Mutating a minibinder against a Bradyrhizobium SDR family oxidoreductase

Target, an SDR family oxidoreductase from Bradyrhizobium (possibly one domain of it): AGSRSALEALVRLAAVELAKDGITVNAVSPGLIVKDKPSESRLSPEQIAATEALIPMRRRGRPEEVAEIIAFLASPKASYVTGQVWHVNGGLT

Starting minibinder: SFLRRELPEGLFRGSLSVYFPPRRPDNPYPTVRLADMLFVLRASDPAEAARRFAAIVERFAARQ

The predicted pose of the binder on its target:
Amino acid sequence: AGSRSALEALVRLAAVELAKDGITVNAVSPGLIVKDKPSESRLSPEQIAATEALIPMRRRGRPEEVAEIIAFLASPKASYVTGQVWHVNGGLT
Amino acid sequence: SFLRRELPEGLFRGSLSVYFPPRRPDNPYPTVRLADMLFVLRASDPAEAARRFAAIVERFAARQ
């Protein structure tokens, strides 16, 4: 809570300071994402089902779904987007 | 954890932490810390943007 709040304030501060130089600053806050390495996740099928039931979209996100948002924010298509925290979380709050 | 290989140049990555506590009768669901963020900078000169971002981070941390 505290450190997340501080990081969100940092995003806004950096975005405001750098905007006149044509630099955008955003952050991506991923929700529950499927792990690339099995050793970092030892969830049983029961635990996976319980975890996914908490998410409004009823599934965990995929790493590429987060990567696509990062790529968009880094691209010229997002030239007017700055100071924002993008929660990529399937509706989980 | 989120893998950095998919991050564009100029990205300043914050920490990503996913914590799965032991299963317990009073907490049947995993607890996940959602304070981690991945910073995404878009700039014509990414190296300069990163330096300027780092300077802002230093000033911000000094105030905490």
């Amino acid at each position: 809570a505290g450190s997340r709040s501080a990081l969100e304030a940092l995003v806004r501060l950096a975005a405001v300071e750098l905007a006149k130089d044509g630099i955008t600053v955003n952050a991506v806050s991923p929700g529950l994402i499927v792990k690339d390495k099995p050793s970092e996740s030892r969830l049983s099928p029961e635990q996976i089902a319980a975890t996914e039931a908490l998410i409004p979209m009823r599934r965990r996100g995929r790493p590429e779904e987060v990567a696509e948002i990062i790529a968009f924010l880094a691209s010229p298509k997002a030239s007017y987007v700055t100071g924002q925290v993008w929660h990529v979380n399937g509706g989980l709050t | 954890s989120f893998l950095r290989r998919e991050l564009p140049e100029g990205l300043f990555r914050g920490s990503l932490s996913v914590y799965f506590p032991p299963r317990r009768p009073d907490n049947p669901y995993p607890t996940v810390r959602l304070a981690d963020m991945l910073f995404v900078l878009r700039a014509s000169d990414p190296a300069e943007a990163a330096r300027r971002f780092a300077a802002i981070v230093e000033r911000f941390a000094a105030r905490q």

All structures and outcomes here were predicted by computation, and none was checked by experiment.

1. Mutating binder Leu3 to Gln, Ala49 to Thr and Arg52 to Glu was disfavored by the calculation relative to the starting design. In the second helix, Arg52 had formed a salt bridge with target Asp21, whereas Glu set a negative charge beside it, a likely cause of the setback. Thr49 still touched target Ile23, position 3 had no lasting contact, and binder Phe53 lost its packing against target Val25.

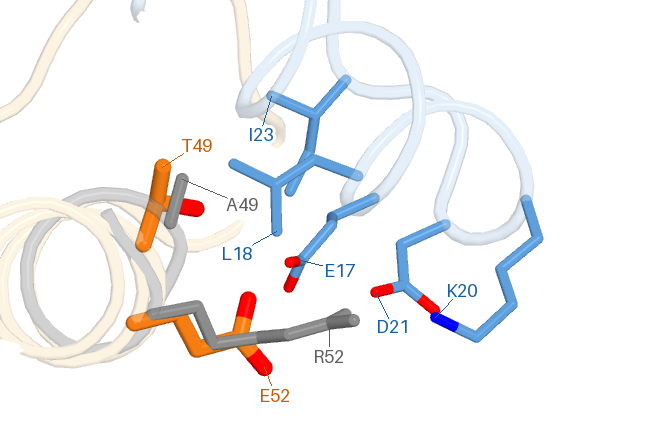
Arg52 to Glu and Ala49 to Thr near target Leu18, Lys20, Asp21 and Ile23, with old side chains gray, new ones orange and target residues blue. Each close-up shows one of several predicted models, with close polar atoms joined by dashes; some don't hold up in repeat predictions, and the text doesn't count them.

2. The calculation was essentially indifferent to Phe20 to Val, Leu38 to Ala and Glu48 to Arg, so the starting design stayed. Positions 20 and 48 had no stable target partner. Although the binder shifted, position 38 in the second strand kept its main-chain hydrogen bond with target Val28, a bond that Ala can make just as Leu does.

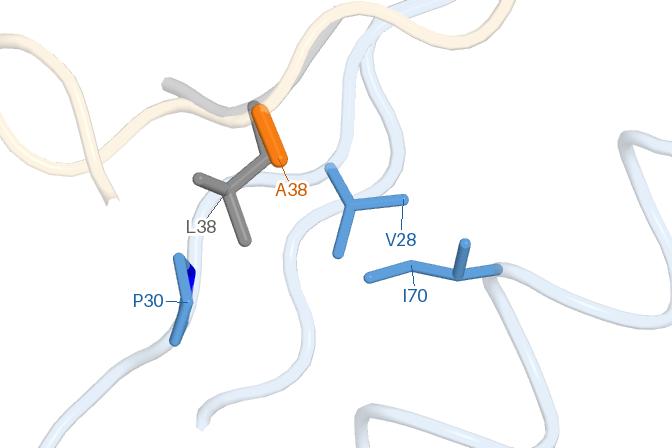
Leu38 to Ala, with target Val28, Pro30 and Ile70.

3. Together, Leu38 to Met, Ala43 to Phe and Phe60 to Tyr were strongly disfavored. Met38 added packing against target Ile70, and Phe43, in the loop after the second strand, reached target Gly22 as well as Ile23. Tyr60 kept target Leu10 but exchanged Ala6 and Ala9 for Leu13. The extra bulk may have fitted poorly, though no single mutation could be blamed.

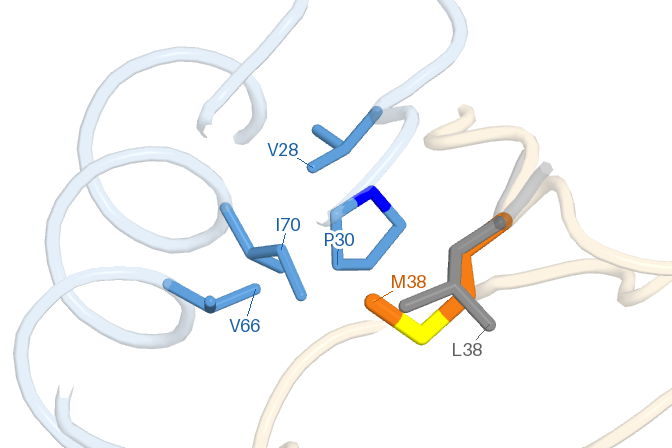
Leu38 to Met, with target Val28, Pro30, Val66 and Ile70.

4. Leu3 to Met was neither favored nor disfavored. The binder moved on the target, but this loop position made no persistent contact with either side chain.

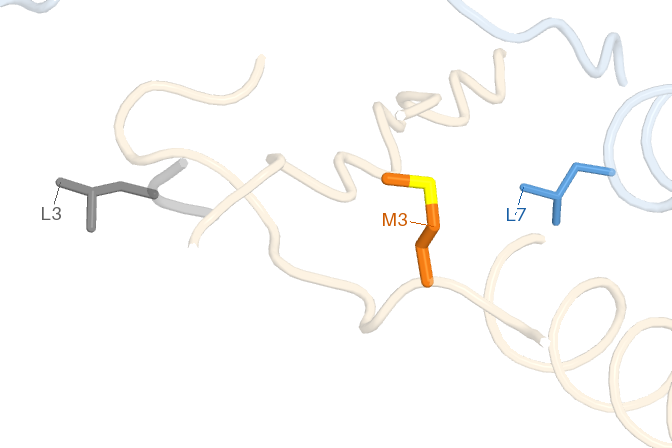
Leu3 to Met and target Leu7, with the old binder overlaid on the new pose.

5. The calculation strongly disfavored Met37 to Gln, Arg42 to His and Ile56 to Gly. The binder could no longer be placed reliably, leaving the new contacts unknown. Met37 had rested against target Arg4, Leu7, Ala27 and Val85, Arg42 against target Ala74 through Pro76, and Ile56 against target Leu13, Ala14, Glu17 and Leu18. Losing nonpolar surface was a plausible cause, and Gly also tends to destabilize helices.

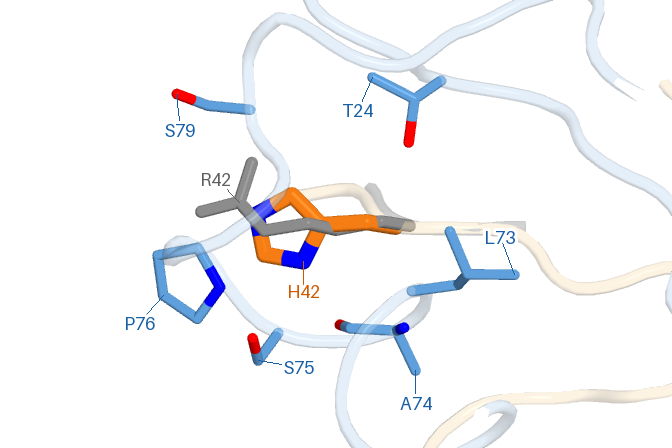
Arg42 to His, with target Thr24, Ala74, Ser75 and Pro76.

6. Phe39 to Leu, Leu41 to Val and Ala43 to Leu were heavily disfavored as a set. Along the second strand, Phe39 had covered target Leu10 and Val11, and Leu41 had met target Val25, while Ala43 lay against target Ile23. No trustworthy complex emerged. Every replacement was hydrophobic, which suggested that shape and size also mattered here.

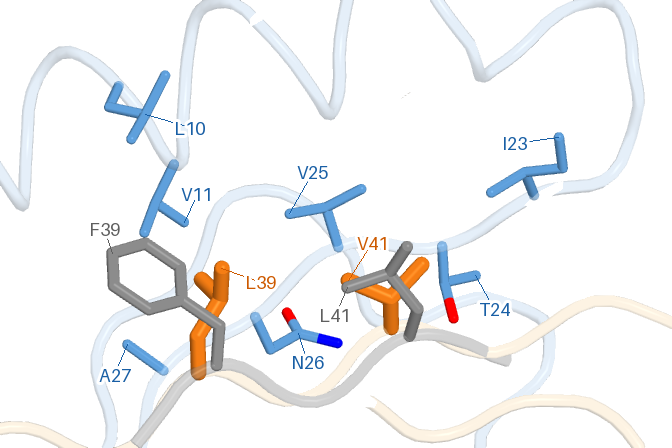
Phe39 to Leu and Leu41 to Val, with target Leu10, Val11, Val25 and Ala27.

7. Combining Tyr29 to Lys, Asp36 to His and Arg52 to Lys made little difference to the calculation. Despite a shift in pose, Lys52 preserved the packing on target Leu18 and the salt bridge with Asp21, consistent with a preference for positive charge there. Binder position 29 remained unengaged, and position 36 only grazed the target around Ser29 and Pro30.

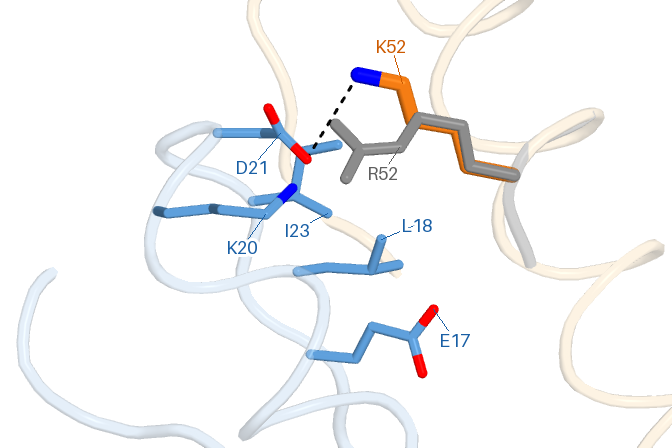
Arg52 to Lys, with target Glu17, Leu18, Lys20 and Asp21.

8. On its own, Ala43 to Val was strongly disfavored. Ala had nestled against target Ile23, and with Val no dependable binding geometry was found. The site probably lacked room for a larger side chain, which could also help explain steps 3 and 6.

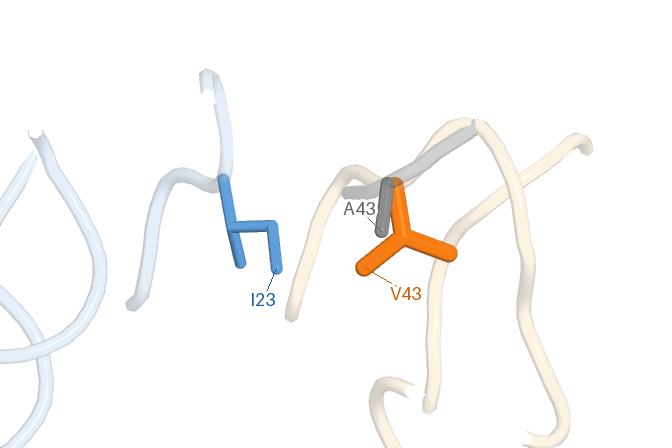
Ala43 to Val beside target Ile23.

9. Tyr29 to Glu came out about level with the starting design, still the best design so far. The binder settled differently, but neither side chain at this first-strand position held a steady contact.

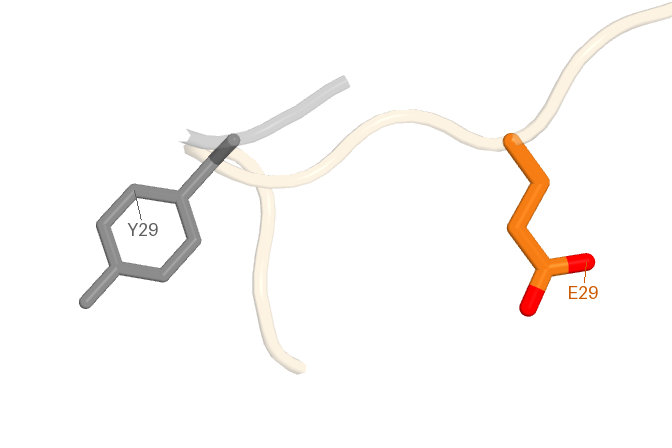
Tyr29 to Glu, with the old binder overlaid on the new pose and no target residue close enough to draw.

10. The calculation favored Leu11 to Arg, Ser15 to Glu and Leu34 to Ile, and all three were carried forward. None of the original residues had engaged the target consistently. Now Arg11, in the first helix, made a backbone hydrogen bond to target Ser3, and Ile34, in the first strand, found a hydrophobic partner in target Leu7. Glu15 stayed free, and binder Met37 lost touch with target Val85. Either new contact may have helped, but their effects were not separated.

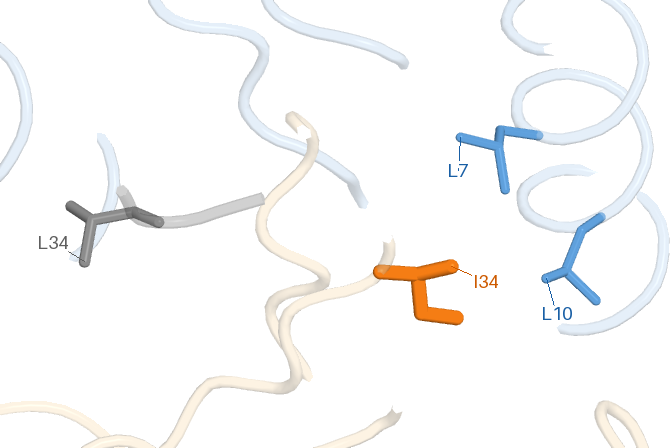
Leu34 to Ile near target Leu7 and Leu10, with the old binder overlaid on the new pose.

11. Against the new best design so far, Asp26 to Glu, Arg42 to Leu and Phe60 to Asp were disfavored. Glu26 avoided the like charge of target Asp36 but gave up contact with Pro63. Leu42 retained the main-chain bond to target Thr24 while losing the hydrogen bond to Ser75 and the packing on Pro76. Asp60 left target Ala6 and Ala9 and put a charge against nonpolar Leu10. The losses at 42 and 60 were both plausible causes.

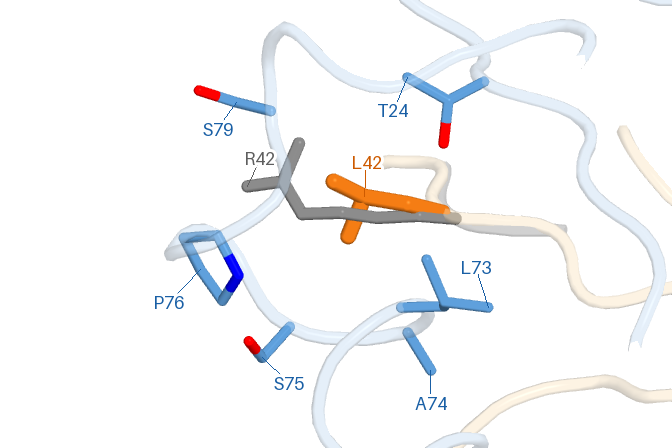
Arg42 to Leu, with target Thr24, Ala74, Ser75, Pro76 and Ser79.

12. Phe12 to Glu proved roughly neutral and was not kept. In the best design so far, this first-helix ring lay against target Ser3 and Leu7. Glu made no lasting contact, so that packing appeared dispensable.

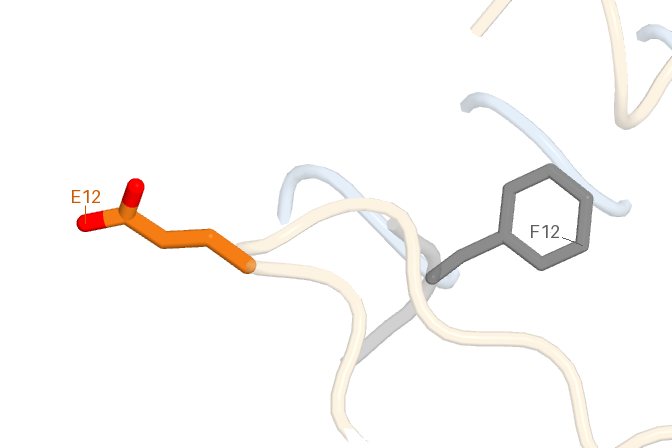
Phe12 to Glu, with the old binder overlaid on the new pose and no target residue within drawing range.

13. The combination of Arg42 to Phe, Arg52 to Met and Phe60 to Tyr was disfavored by the calculation. Phe42 dropped the hydrogen bond to target Ser75, and Met52 touched target Asp21 without a salt bridge. Binder Tyr29 also lost contacts it had acquired with target Ile70 and Ala71. Gains such as a hydrogen bond from Tyr60 to the backbone of target Ala6 apparently did not compensate.

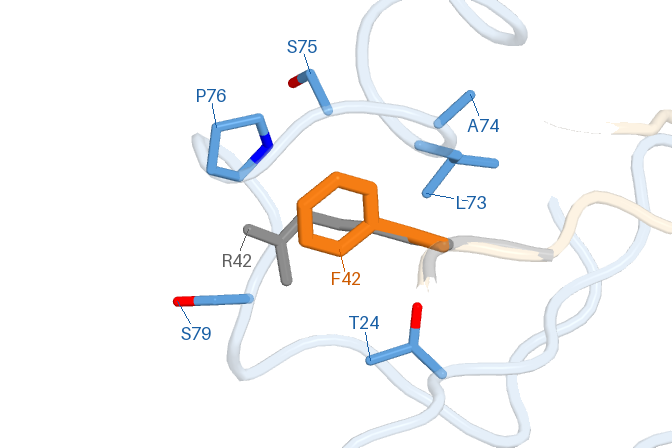
Arg42 to Phe, with target Thr24, Ala74, Ser75 and Pro76.

14. Changing binder Leu7 to Ile left the prediction about where it was. This loop residue gained a contact with target Ile70 as the binder moved, while binder Tyr29 let go of target Ile70 and Ala71, perhaps an even trade.

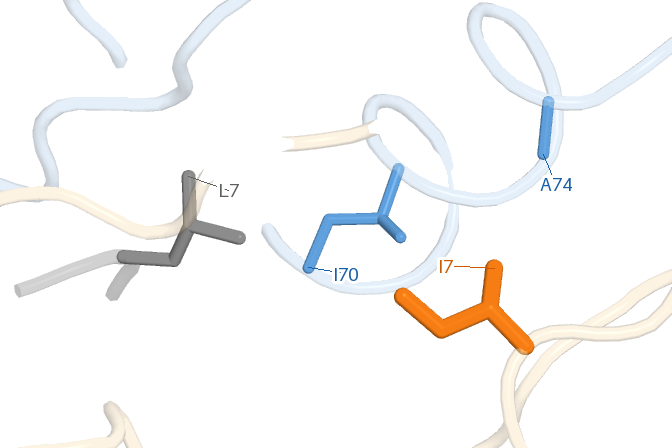
Binder Leu7 to Ile near target Ile70 and Ala74, with the old binder overlaid on the new pose.

15. Pro30 to Ala was favored by the calculation and joined the best design so far. Neither residue had a stable target contact, so the effect was presumably indirect. Binder Met37, Phe39 and Leu41 gained packing on target Val85, Ala27 and Val25, respectively. Binder Asp26 no longer sat near target Asp36, and binder Tyr29 left target Ile70 and Ala71. Proline constrains the backbone and lacks an amide hydrogen, so removing it from the first strand may have helped the second seat better.

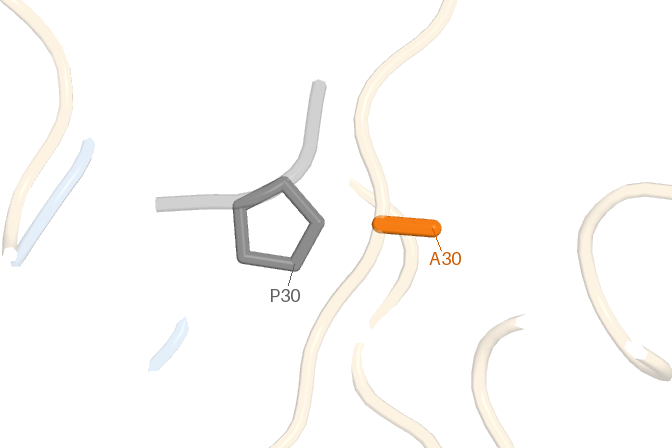
Pro30 to Ala, with no target residue near enough to draw.

16. The calculation showed no clear preference for Met37 to Leu, so Met stayed. Leu kept target Leu7 and swapped Val85 for Ala27 and Ser29, while binder Asp36 gained a salt bridge with target Arg4. Either hydrophobic side chain seemed to serve.

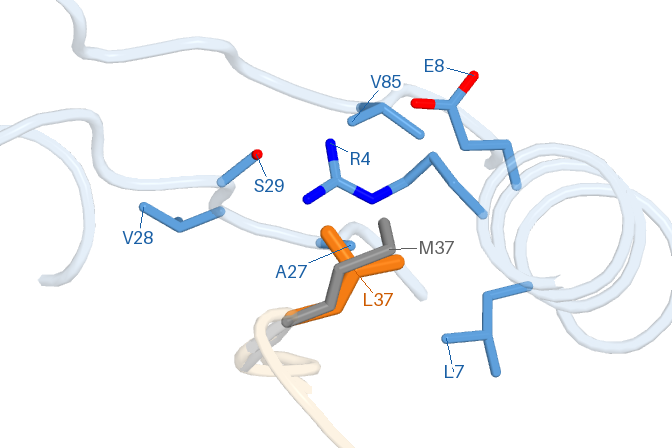
Met37 to Leu, with target Arg4, Leu7, Ala27, Ser29 and Val85.

17. Tried alone, Arg42 to Phe was disfavored. The main-chain bond to target Thr24 survived, as did packing on Ala74, Ser75 and Pro76, but the hydrogen bonds to the backbone of target Ala74 and Ser75 vanished. A Phe ring cannot donate such bonds, the likely reason for the result and one that also fitted Leu in step 11.

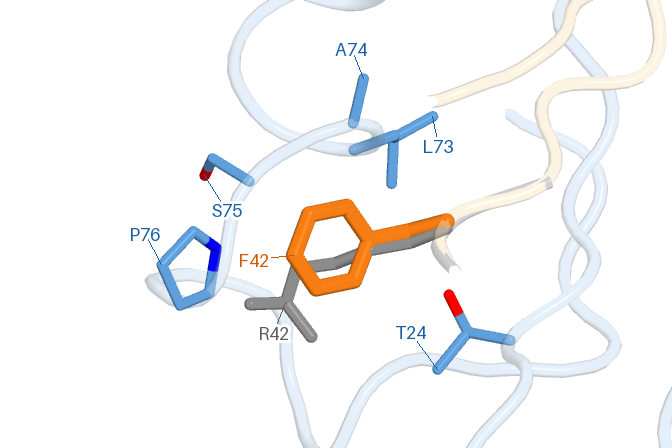
Arg42 to Phe, with target Thr24 and Leu73 through Pro76.

18. The calculation disfavored binder Asp36 to Gly, Met37 to Leu and Leu38 to Ala. Gly36 only brushed target Pro30, Leu37 traded target Val85 for Ser29, and Ala38 kept its main-chain bond to target Val28. Binder Ile34 lost its packing on target Leu7. Since Leu37 and Ala38 had each appeared in neutral steps, the flexibility of Gly or the combination itself may have been responsible.

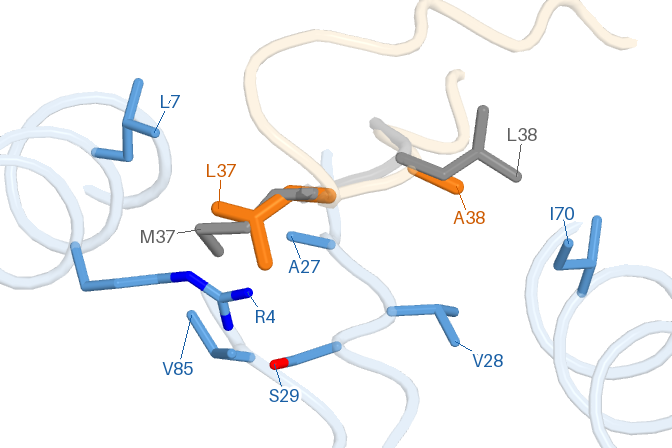
Met37 to Leu and Leu38 to Ala, with target Leu7, Val28, Ser29 and Val85.

The best design overall, favored by the calculation over the start, carried Leu11 to Arg, Ser15 to Glu, Pro30 to Ala and Leu34 to Ile: SFLRRELPEGRFRGELSVYFPPRRPDNPYATVRIADMLFVLRASDPAEAARRFAAIVERFAARQ

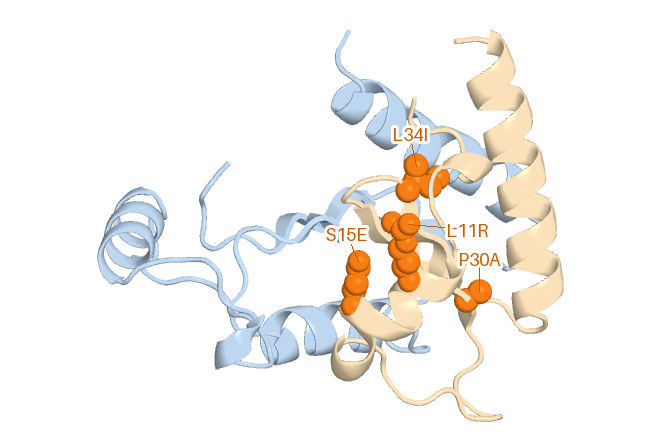
The final complex, with the target pale blue, the binder pale orange and side chains that differ from the start as orange spheres.

Against this target, the predictions favored a strand whose backbone at binder positions 38, 40 and 42 paired with target Val28, Asn26 and Thr24. Hydrophobic side chains supported it: Met or Leu at 37, then Phe39, Val40 and Leu41. Position 42 was best served by Arg, which both packed against the target and hydrogen-bonded to its backbone. The binder's second helix laid nonpolar Phe53, Ile56, Val57 and Phe60 along the target helix spanning Ala6 to Leu18, with Arg or Lys at 52 facing target Asp21, and Arg59 facing target Glu17. Binder positions 40, 53, 57 and 59 were never varied, so their roles rested on modelled contacts alone.

The predictions also preferred Ala over Pro at binder position 30, and Arg11, Glu15 and Ile34 as a group. They argued most directly against enlarging Ala43 or removing the hydrogen bonding of Arg42. Less certainly, because the mutations came in groups, they argued against acidic residues at 52 or 60, Gly at 36 or 56, Gln at 37, and smaller side chains at 39 and 41.